Side-chain changes in a minibinder against TsaE

The target is the tRNA threonylcarbamoyladenosine biosynthesis protein TsaE from Robiginitalea biformata.

Target sequence: MKSLDYSLSQIGEAARFILDNAHSKIVCFKGDLGAGKTTLIKEICTILEIEGQVQSPTFGIANEYTLMDSGESIFHLDCYRINCSEEALDFGIEEYLNNGKYVFIEWPDIVDSLLPEMRTEIVILLLNHESRRLTLKNFNT

Starting minibinder: NLLLERFRQQSPEAREEVLSLIERVRELLERILDGDPEAKEEFLEVERELREVYRRHYHEAKEVLKYGSPEEREVARELYEFLKREHEAIS

The two are predicted to dock like this:
């Protein structure tokens, strides 16, 4: 388990820290509203040099991006609005999890039973208006 | 018909409902950071309500995108993009 305190101005350092220390490409993000999960994921995607977004039939639950150099896909899943894990099966979450590519997952609790045992978990705590603490844990690595 | 008129009327109300709850979440977050012990319990209740409001309007828009007329689908898509944008901003 590793942790980092960061300010919003240091979000690039936080994103790099995750990429340097995550042992899985399945990366889950936990934290309350206001924690900055989406902003941090977008910063990670910027570091990975995404080129553009592919339209998805999942009504915005799953977002697909392509890497500039390889054309390979990365996925950002947001489970905030789903009601049960069966809904995740219906949009095909297993295909996203089983293709060997980055999958960044916000609000993972409702789909926890569907996640692989080998994964990275990020917990973001809001410390004050400008600073956060992230905790990184690698599972079954 | 009645389903069409109801949905057209509900889209502005849905936007106002979501924005009102988001403003309340932001206010409660400020109170939590200022050390107000009562704000945390209220924050959790308001967050739960916001999540249910998102789920309800998202589900309704999805049904219209599947079964609606072209005009209905356009309104539903606009509401859908609004909900997505506002959620991403607060997450």
């Amino acid at each position: 388990m590793k942790s980092l305190d960061y300010s919003l101005s240091q979000i690039g350092e936080a994103a790099r820290f995750i990429l340097d220390n995550a042992h899985s490409k399945i990366v889950c993000f936990k934290g309350d509203l206001g924690a900055g999960k989406t902003t941090l994921i977008k910063e990670i995607c910027t570091i990975l040099e995404i080129e553009g977004q592919v339209q998805s039939p999942t009504f915005g639950i799953a977002n697909e991006y392509t890497l500039m150099d390889s054309g390979e896909s990365i996925f950002h899943l947001d489970c905030y609005r789903i009601n049960c894990s069966e809904e995740a099966l219906d949009f095909g979450i297993e295909e996203y999890l089983n293709n060997g590519k980055y999958v960044f997952i916000e609000w993972p609790d409702i789909v926890d039973s569907l996640l692989p045992e080998m994964r990275t978990e990020i917990v973001i705590l809001l410390l004050n208006h400008e600073s956060r603490r992230l905790t990184l844990k690698n599972f079954n690595t | 018909n009645l389903l069409l008129e109801r949905f057209r009327q509900q889209s502005p109300e849905a936007r106002e409902e979501v924005l009102s709850l988001i403003e309340r979440v932001r206010e409660l977050l400020e109170r939590i950071l200022d050390g107000d012990p009562e704000a945390k319990e209220e924050f959790l209740e308001v967050e739960r309500e916001l999540r249910e409001v998102y789920r309800r309007h998202y589900h309704e828009a999805k049904e219209v995108l599947k079964y609606g007329s072209p005009e209905e689908r356009e309104v539903a898509r606009e509401l859908y993009e609004f909900l997505k944008r506002e959620h991403e901003a607060i997450s």

Every statement about binding rests on scoring the interfaces of predicted structures, so structures and outcomes alike are computed, not measured.

The first design introduces E47L, L50G and Y54W into the second helix of the starting binder, which serves as the template, and predicted affinity falls sharply. In the template, E47 rests on target L33 near the like-charged D32, L50 grazes target L33 and Y80, and Y54 packs against target Y80 and R81. The variant cannot be placed reliably on the target. Glycine may weaken the helix, or tryptophan may be too bulky, but the mutations cannot be judged separately.

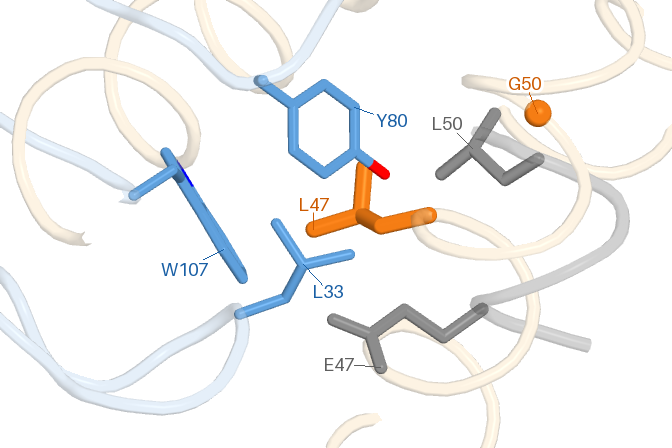
E47L and L50G are overlaid on the template's pose near target L33, Y80 and W107, with old side chains gray, new ones orange and target residues blue. In every panel, a dashed line is a polar contact in that particular model; the discussion ignores those that don't recur across predictions.

The next design combines E30F, R51I and I90V, and is far inferior by the score. Binder E30, in the first helix, had hydrogen-bonded to target H129, R51 in the second to the backbone of target Y80, and I90 in the third had packed against target L33. The new side chains at 30 and 51 cannot form such bonds, and valine has less reach than isoleucine. Any of these could matter, as no dependable pose emerges.

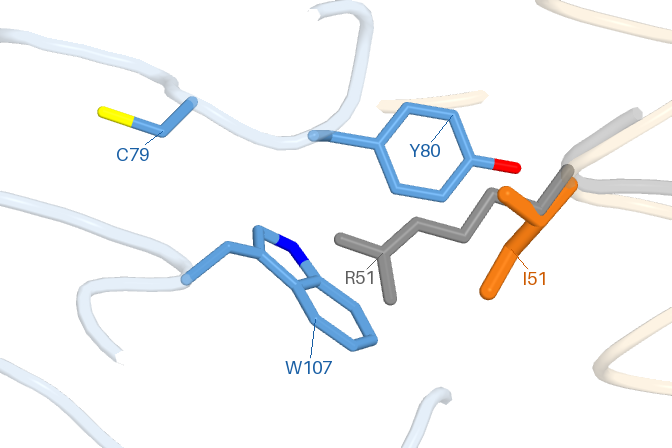
R51I is shown with target C79, Y80 and W107.

With D34E, Y54V and E88Y, the predicted effect is strongly negative. Binder D34 only brushes target H129, whereas Y54 lies against target Y80 and R81, and E88, in the third helix, touches target T38 and forms a salt bridge with K42. The mutations remove an aromatic surface and a complementary charge, but the model is too uncertain to show which loss counts.

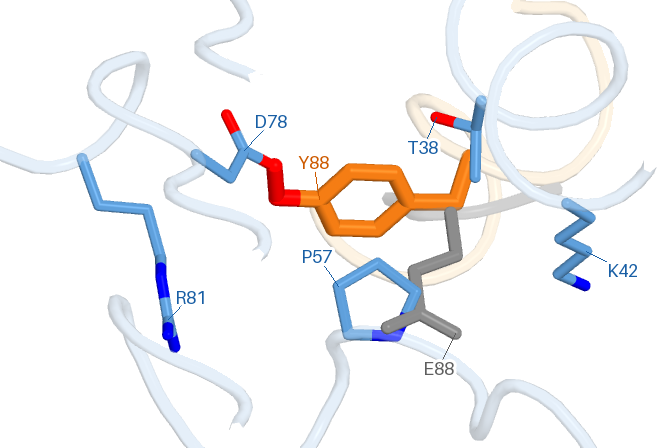
E88Y is shown with target T38, K42, P57, D78 and R81.

L29Q, alone in the first helix, decreases predicted affinity. The leucine makes only glancing contact with target L33, G34 and L126. Glutamine adds a hydrogen bond to the backbone of target L33, while binder R55 loses its packing on target N83. The new bond evidently does not compensate, perhaps because leucine's size and nonpolar character help seat this helix against the rest of the binder.

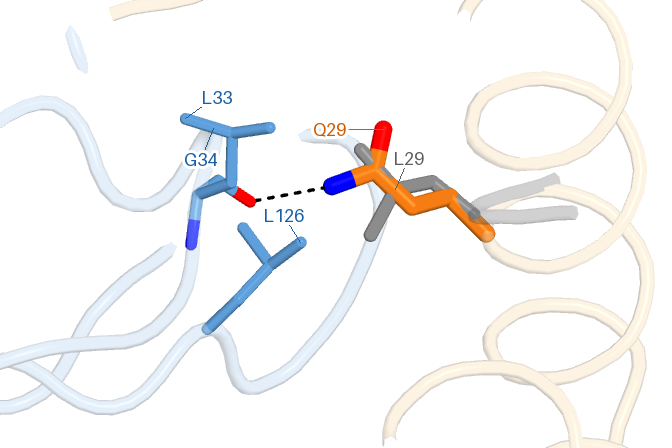
L29Q is shown with target L33, G34 and L126.

The single mutation R51L is predicted to be deleterious. Arginine both packs on target Y80 and hydrogen-bonds to its backbone, and leucine keeps only the packing. Binder Y58 also loses contact with target F59. This suggests that position 51 needs a long side chain with a hydrogen-bond donor at its tip, and that nonpolar contact alone is insufficient.

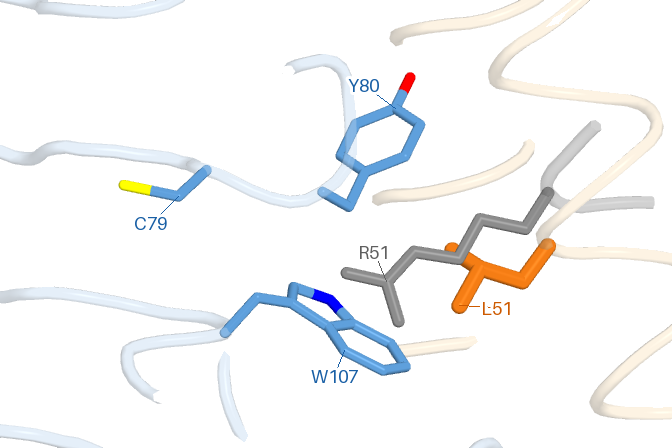
R51L is shown with target C79, Y80 and W107.

E47F, Y54V and L65Y together bring a large drop in predicted affinity. All lie along the second helix, where the original residues meet target L33, the Y80 and R81 pair, and F59, respectively. No credible pose is found. Every design so far that replaces Y54 has fared this way, which hints that the tyrosine matters, although it has always changed in company.

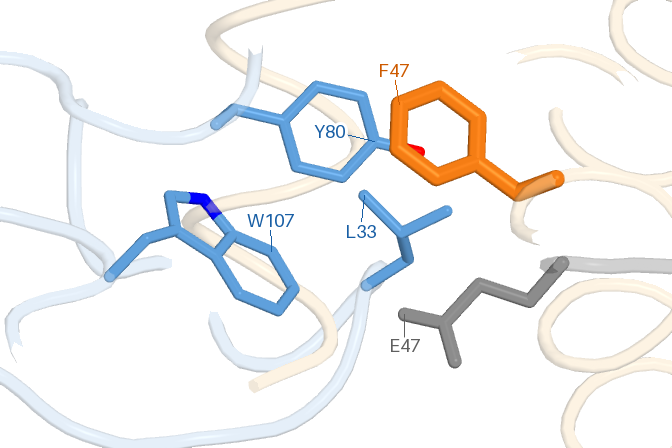
E47F is overlaid on the template's pose near target L33, Y80 and W107.

F43I is predicted to be neutral, and the template stays. The phenylalanine, in the second helix, packs against target D32, whereas isoleucine makes no persistent contact. Binder K40 loses its salt bridge to D32 and Y58 its packing on target F59, while R55 gains a salt bridge to target E87 and nearby backbone hydrogen bonds rearrange. Either the ring contributes little or these shifts offset its loss.

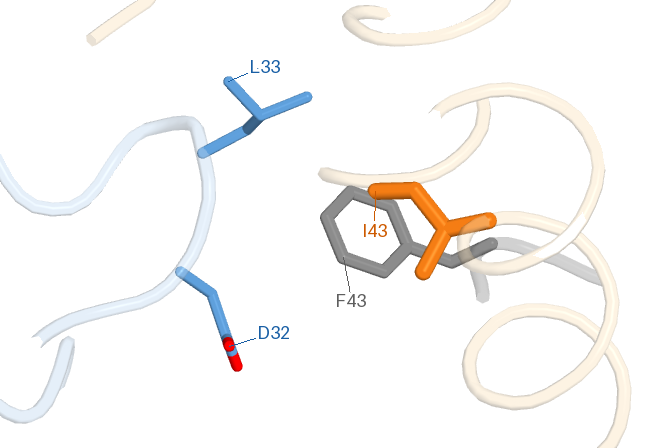
F43I is shown with target D32 and L33.

Predicted affinity falls with E88H. Histidine hydrogen-bonds to target K42 and packs against it, replacing the glutamate's salt bridge to that lysine and its contact with target T38. Binder R55 also slips off target N83. A largely neutral ring is probably a poorer neighbor for lysine than a carboxylate, though the contacts do not establish this as the cause.

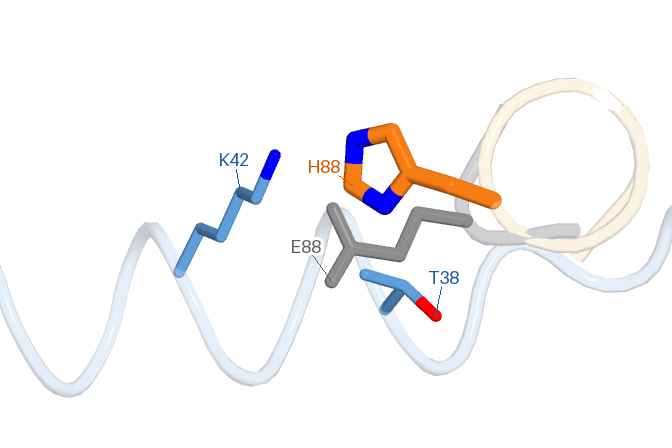
E88H is shown with target T38 and K42.

E47Q increases predicted affinity, and this design becomes the template. The glutamate had placed a negative charge beside target D32. Glutamine has nearly the same shape, but it is uncharged and can donate hydrogen bonds. It bonds to D32 and to the backbone of target L33, and packs on both residues, so a likely repulsion becomes an attraction. Binder R51 also gains a salt bridge to target D109. The contact between binder R55 and target N83 and the salt bridge between binder E88 and target K42 both disappear, so neither seems indispensable.

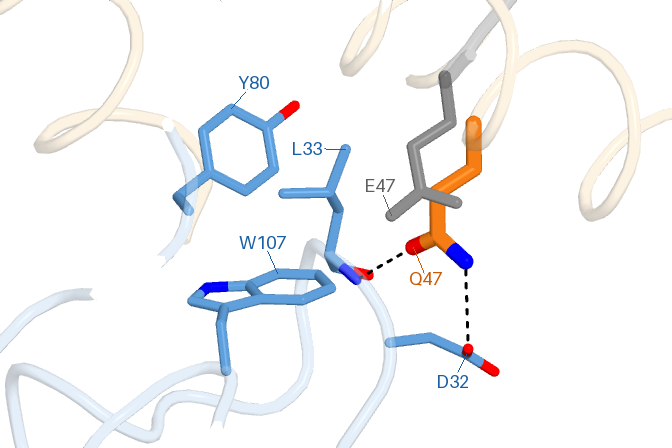
E47Q is shown with target D32, L33, Y80 and W107.

The design carrying Q47T, Y58F and I90N is inferior to this new template by the score. Threonine still touches target L33 but lacks the glutamine's hydrogen bonds, presumably being too short. Binder F58 retains target R81 but loses F59 and I61, which the tyrosine had covered. N90 keeps the backbone hydrogen bond to target G34 but gives up isoleucine's packing on target L33. Elsewhere, binder V25 leaves target L33 and R51 loses its bridge to target D109. Each mutation sheds contacts, so none can be singled out.

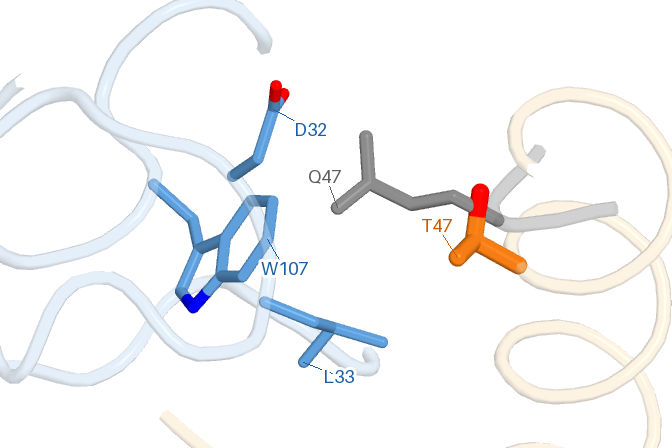
Q47T is shown with target D32, L33 and W107.

E30D leaves predicted affinity essentially unchanged and is not retained. The shorter acid packs against target H129 instead of hydrogen-bonding to it, and binder D34, one helical turn away, takes up a bond to the histidine. This exchange may explain the tolerance.

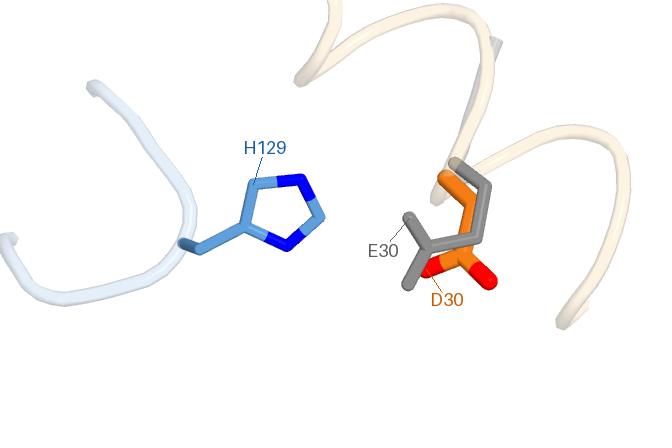
E30D is shown with target H129.

Combining F43I, R55W and H59Q is predicted to be highly deleterious. I43 again loses touch with target D32. Binder R55 had packed on target R81 and bonded to the backbone of I82, whereas tryptophan lies on target I82 and N83 and bonds to E87. Binder H59 had packed on and bonded to both N83 and E87, and glutamine keeps only a bond to E87. Binder Q47 also shifts toward target Y80 and W107, abandoning its bonds to D32 and L33. Since F43I was neutral on the earlier template, suspicion falls on the other mutations, though the combination may be responsible.

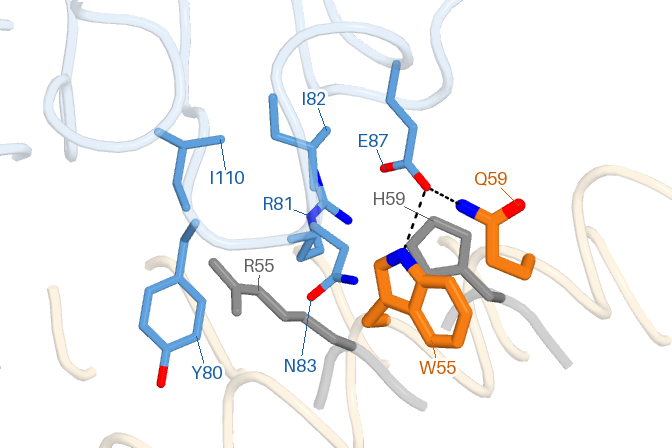
R55W and H59Q are shown with target Y80, R81, I82, N83, E87 and I110.

For E30T, the predicted effect is negligible, and the template is kept. Threonine scarcely reaches target H129, and binder D34 again supplies the hydrogen bond. Position 30 thus appears to need neither glutamate's length nor its charge, at least while D34 is available.

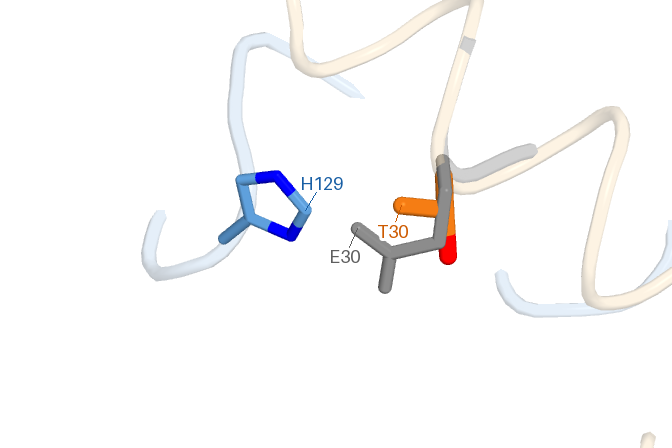
E30T is shown with target H129.

R51F lowers predicted affinity. In this template the arginine packs on target Y80, bonds to the backbone of C79 and Y80, and pairs with D109. Phenylalanine trades all of this for packing against target L33 and W107. Binder R55 picks up a bond to the target Y80 backbone, and the binder's own Y80 bonds to target R81, without making up the deficit. As with leucine, the likely cost is the loss of arginine's polar tip.

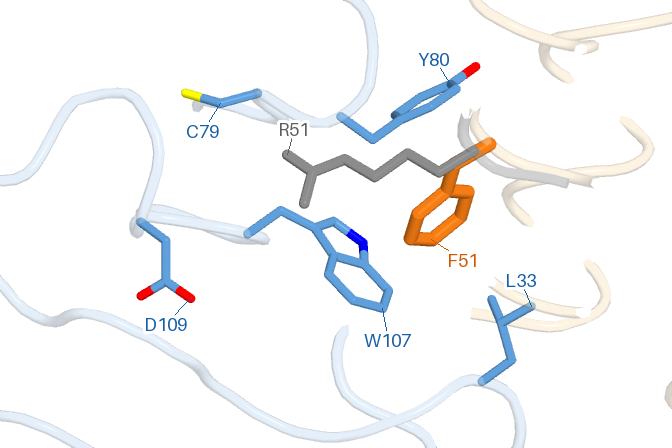
R51F is shown with target L33, C79, Y80, W107 and D109.

With L44K, H59R and Y80H, predicted affinity rises, and all three mutations pass into the template. Binder L44 had barely met target D32, and lysine has no stable partner on the target. R59, in the second helix, keeps packing on target N83 and replaces histidine's hydrogen bonds with a salt bridge to E87. In the third helix, binder Y80 had bonded to the backbone of target F59 and G60; the smaller histidine still packs on F59 but bonds to target R81. Binder R55, Y58 and S91 gain contacts with target N83, I82 and W107, respectively. The new charge pair is a plausible contributor, but no design isolates it.

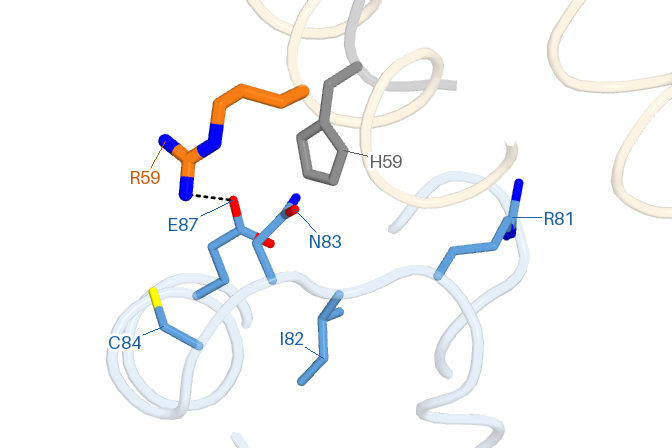
H59R is shown with target R81, I82, N83, C84 and E87.

L29Y causes a steep decrease in predicted affinity. Where leucine hardly touched the target, tyrosine packs on G34 and L126 and hydrogen-bonds to R132 and the G34 backbone. However, binder S91 loses its bonds to target E106 and W107, and R59 its packing on target N83. As with glutamine, extra local bonding accompanies a poorer result, suggesting that a longer, more polar side chain here disturbs how the binder sits.

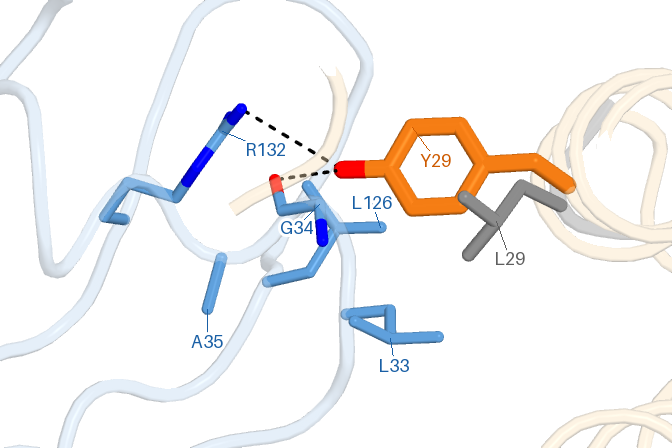
L29Y is shown with target L33, G34, A35, L126 and R132.

The best design overall carries L44K, E47Q, H59R and Y80H. It is far superior to the starting binder by the score, and its interface is modelled with confidence.

Final sequence: NLLLERFRQQSPEAREEVLSLIERVRELLERILDGDPEAKEEFKEVQRELREVYRRHYREAKEVLKYGSPEEREVARELHEFLKREHEAIS

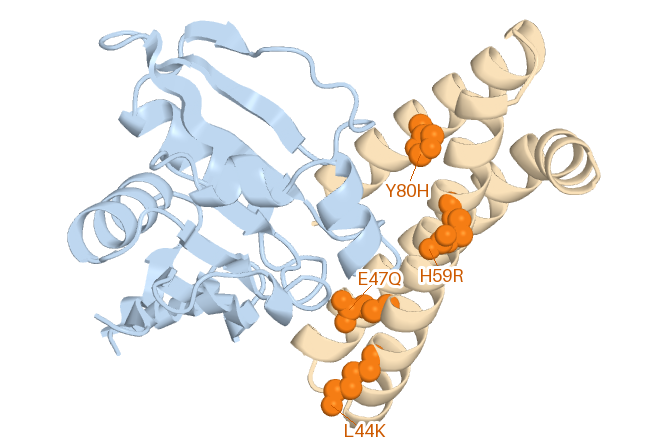
The final complex is shown with the target pale blue, the binder pale orange and the side chains that differ from the start as orange spheres.

The predictions favor a binder whose second helix meets the target's loops with well-matched polar groups. The clearest preferences are glutamine at 47, an uncharged donor for target D32 and the L33 backbone, and arginine at 51, which reaches the target backbone at C79 and Y80 and the charge of D109. With less certainty, because they changed only in combination, the predictions support tyrosines at 54 and 58 over target Y80, R81 and F59, arginines at 55 and 59 along target R81 to E87, histidine at 80 beside target F59 and R81, and isoleucine at 90 against target L33.

Leucine is preferred at binder position 29 and glutamate over histidine at 88, while 30 tolerates shorter polar residues and 43 accepts isoleucine. The features to avoid are a negative charge at 47, a nonpolar residue at 51, and glutamine or tyrosine at 29, where added hydrogen bonds come with lower predicted affinity.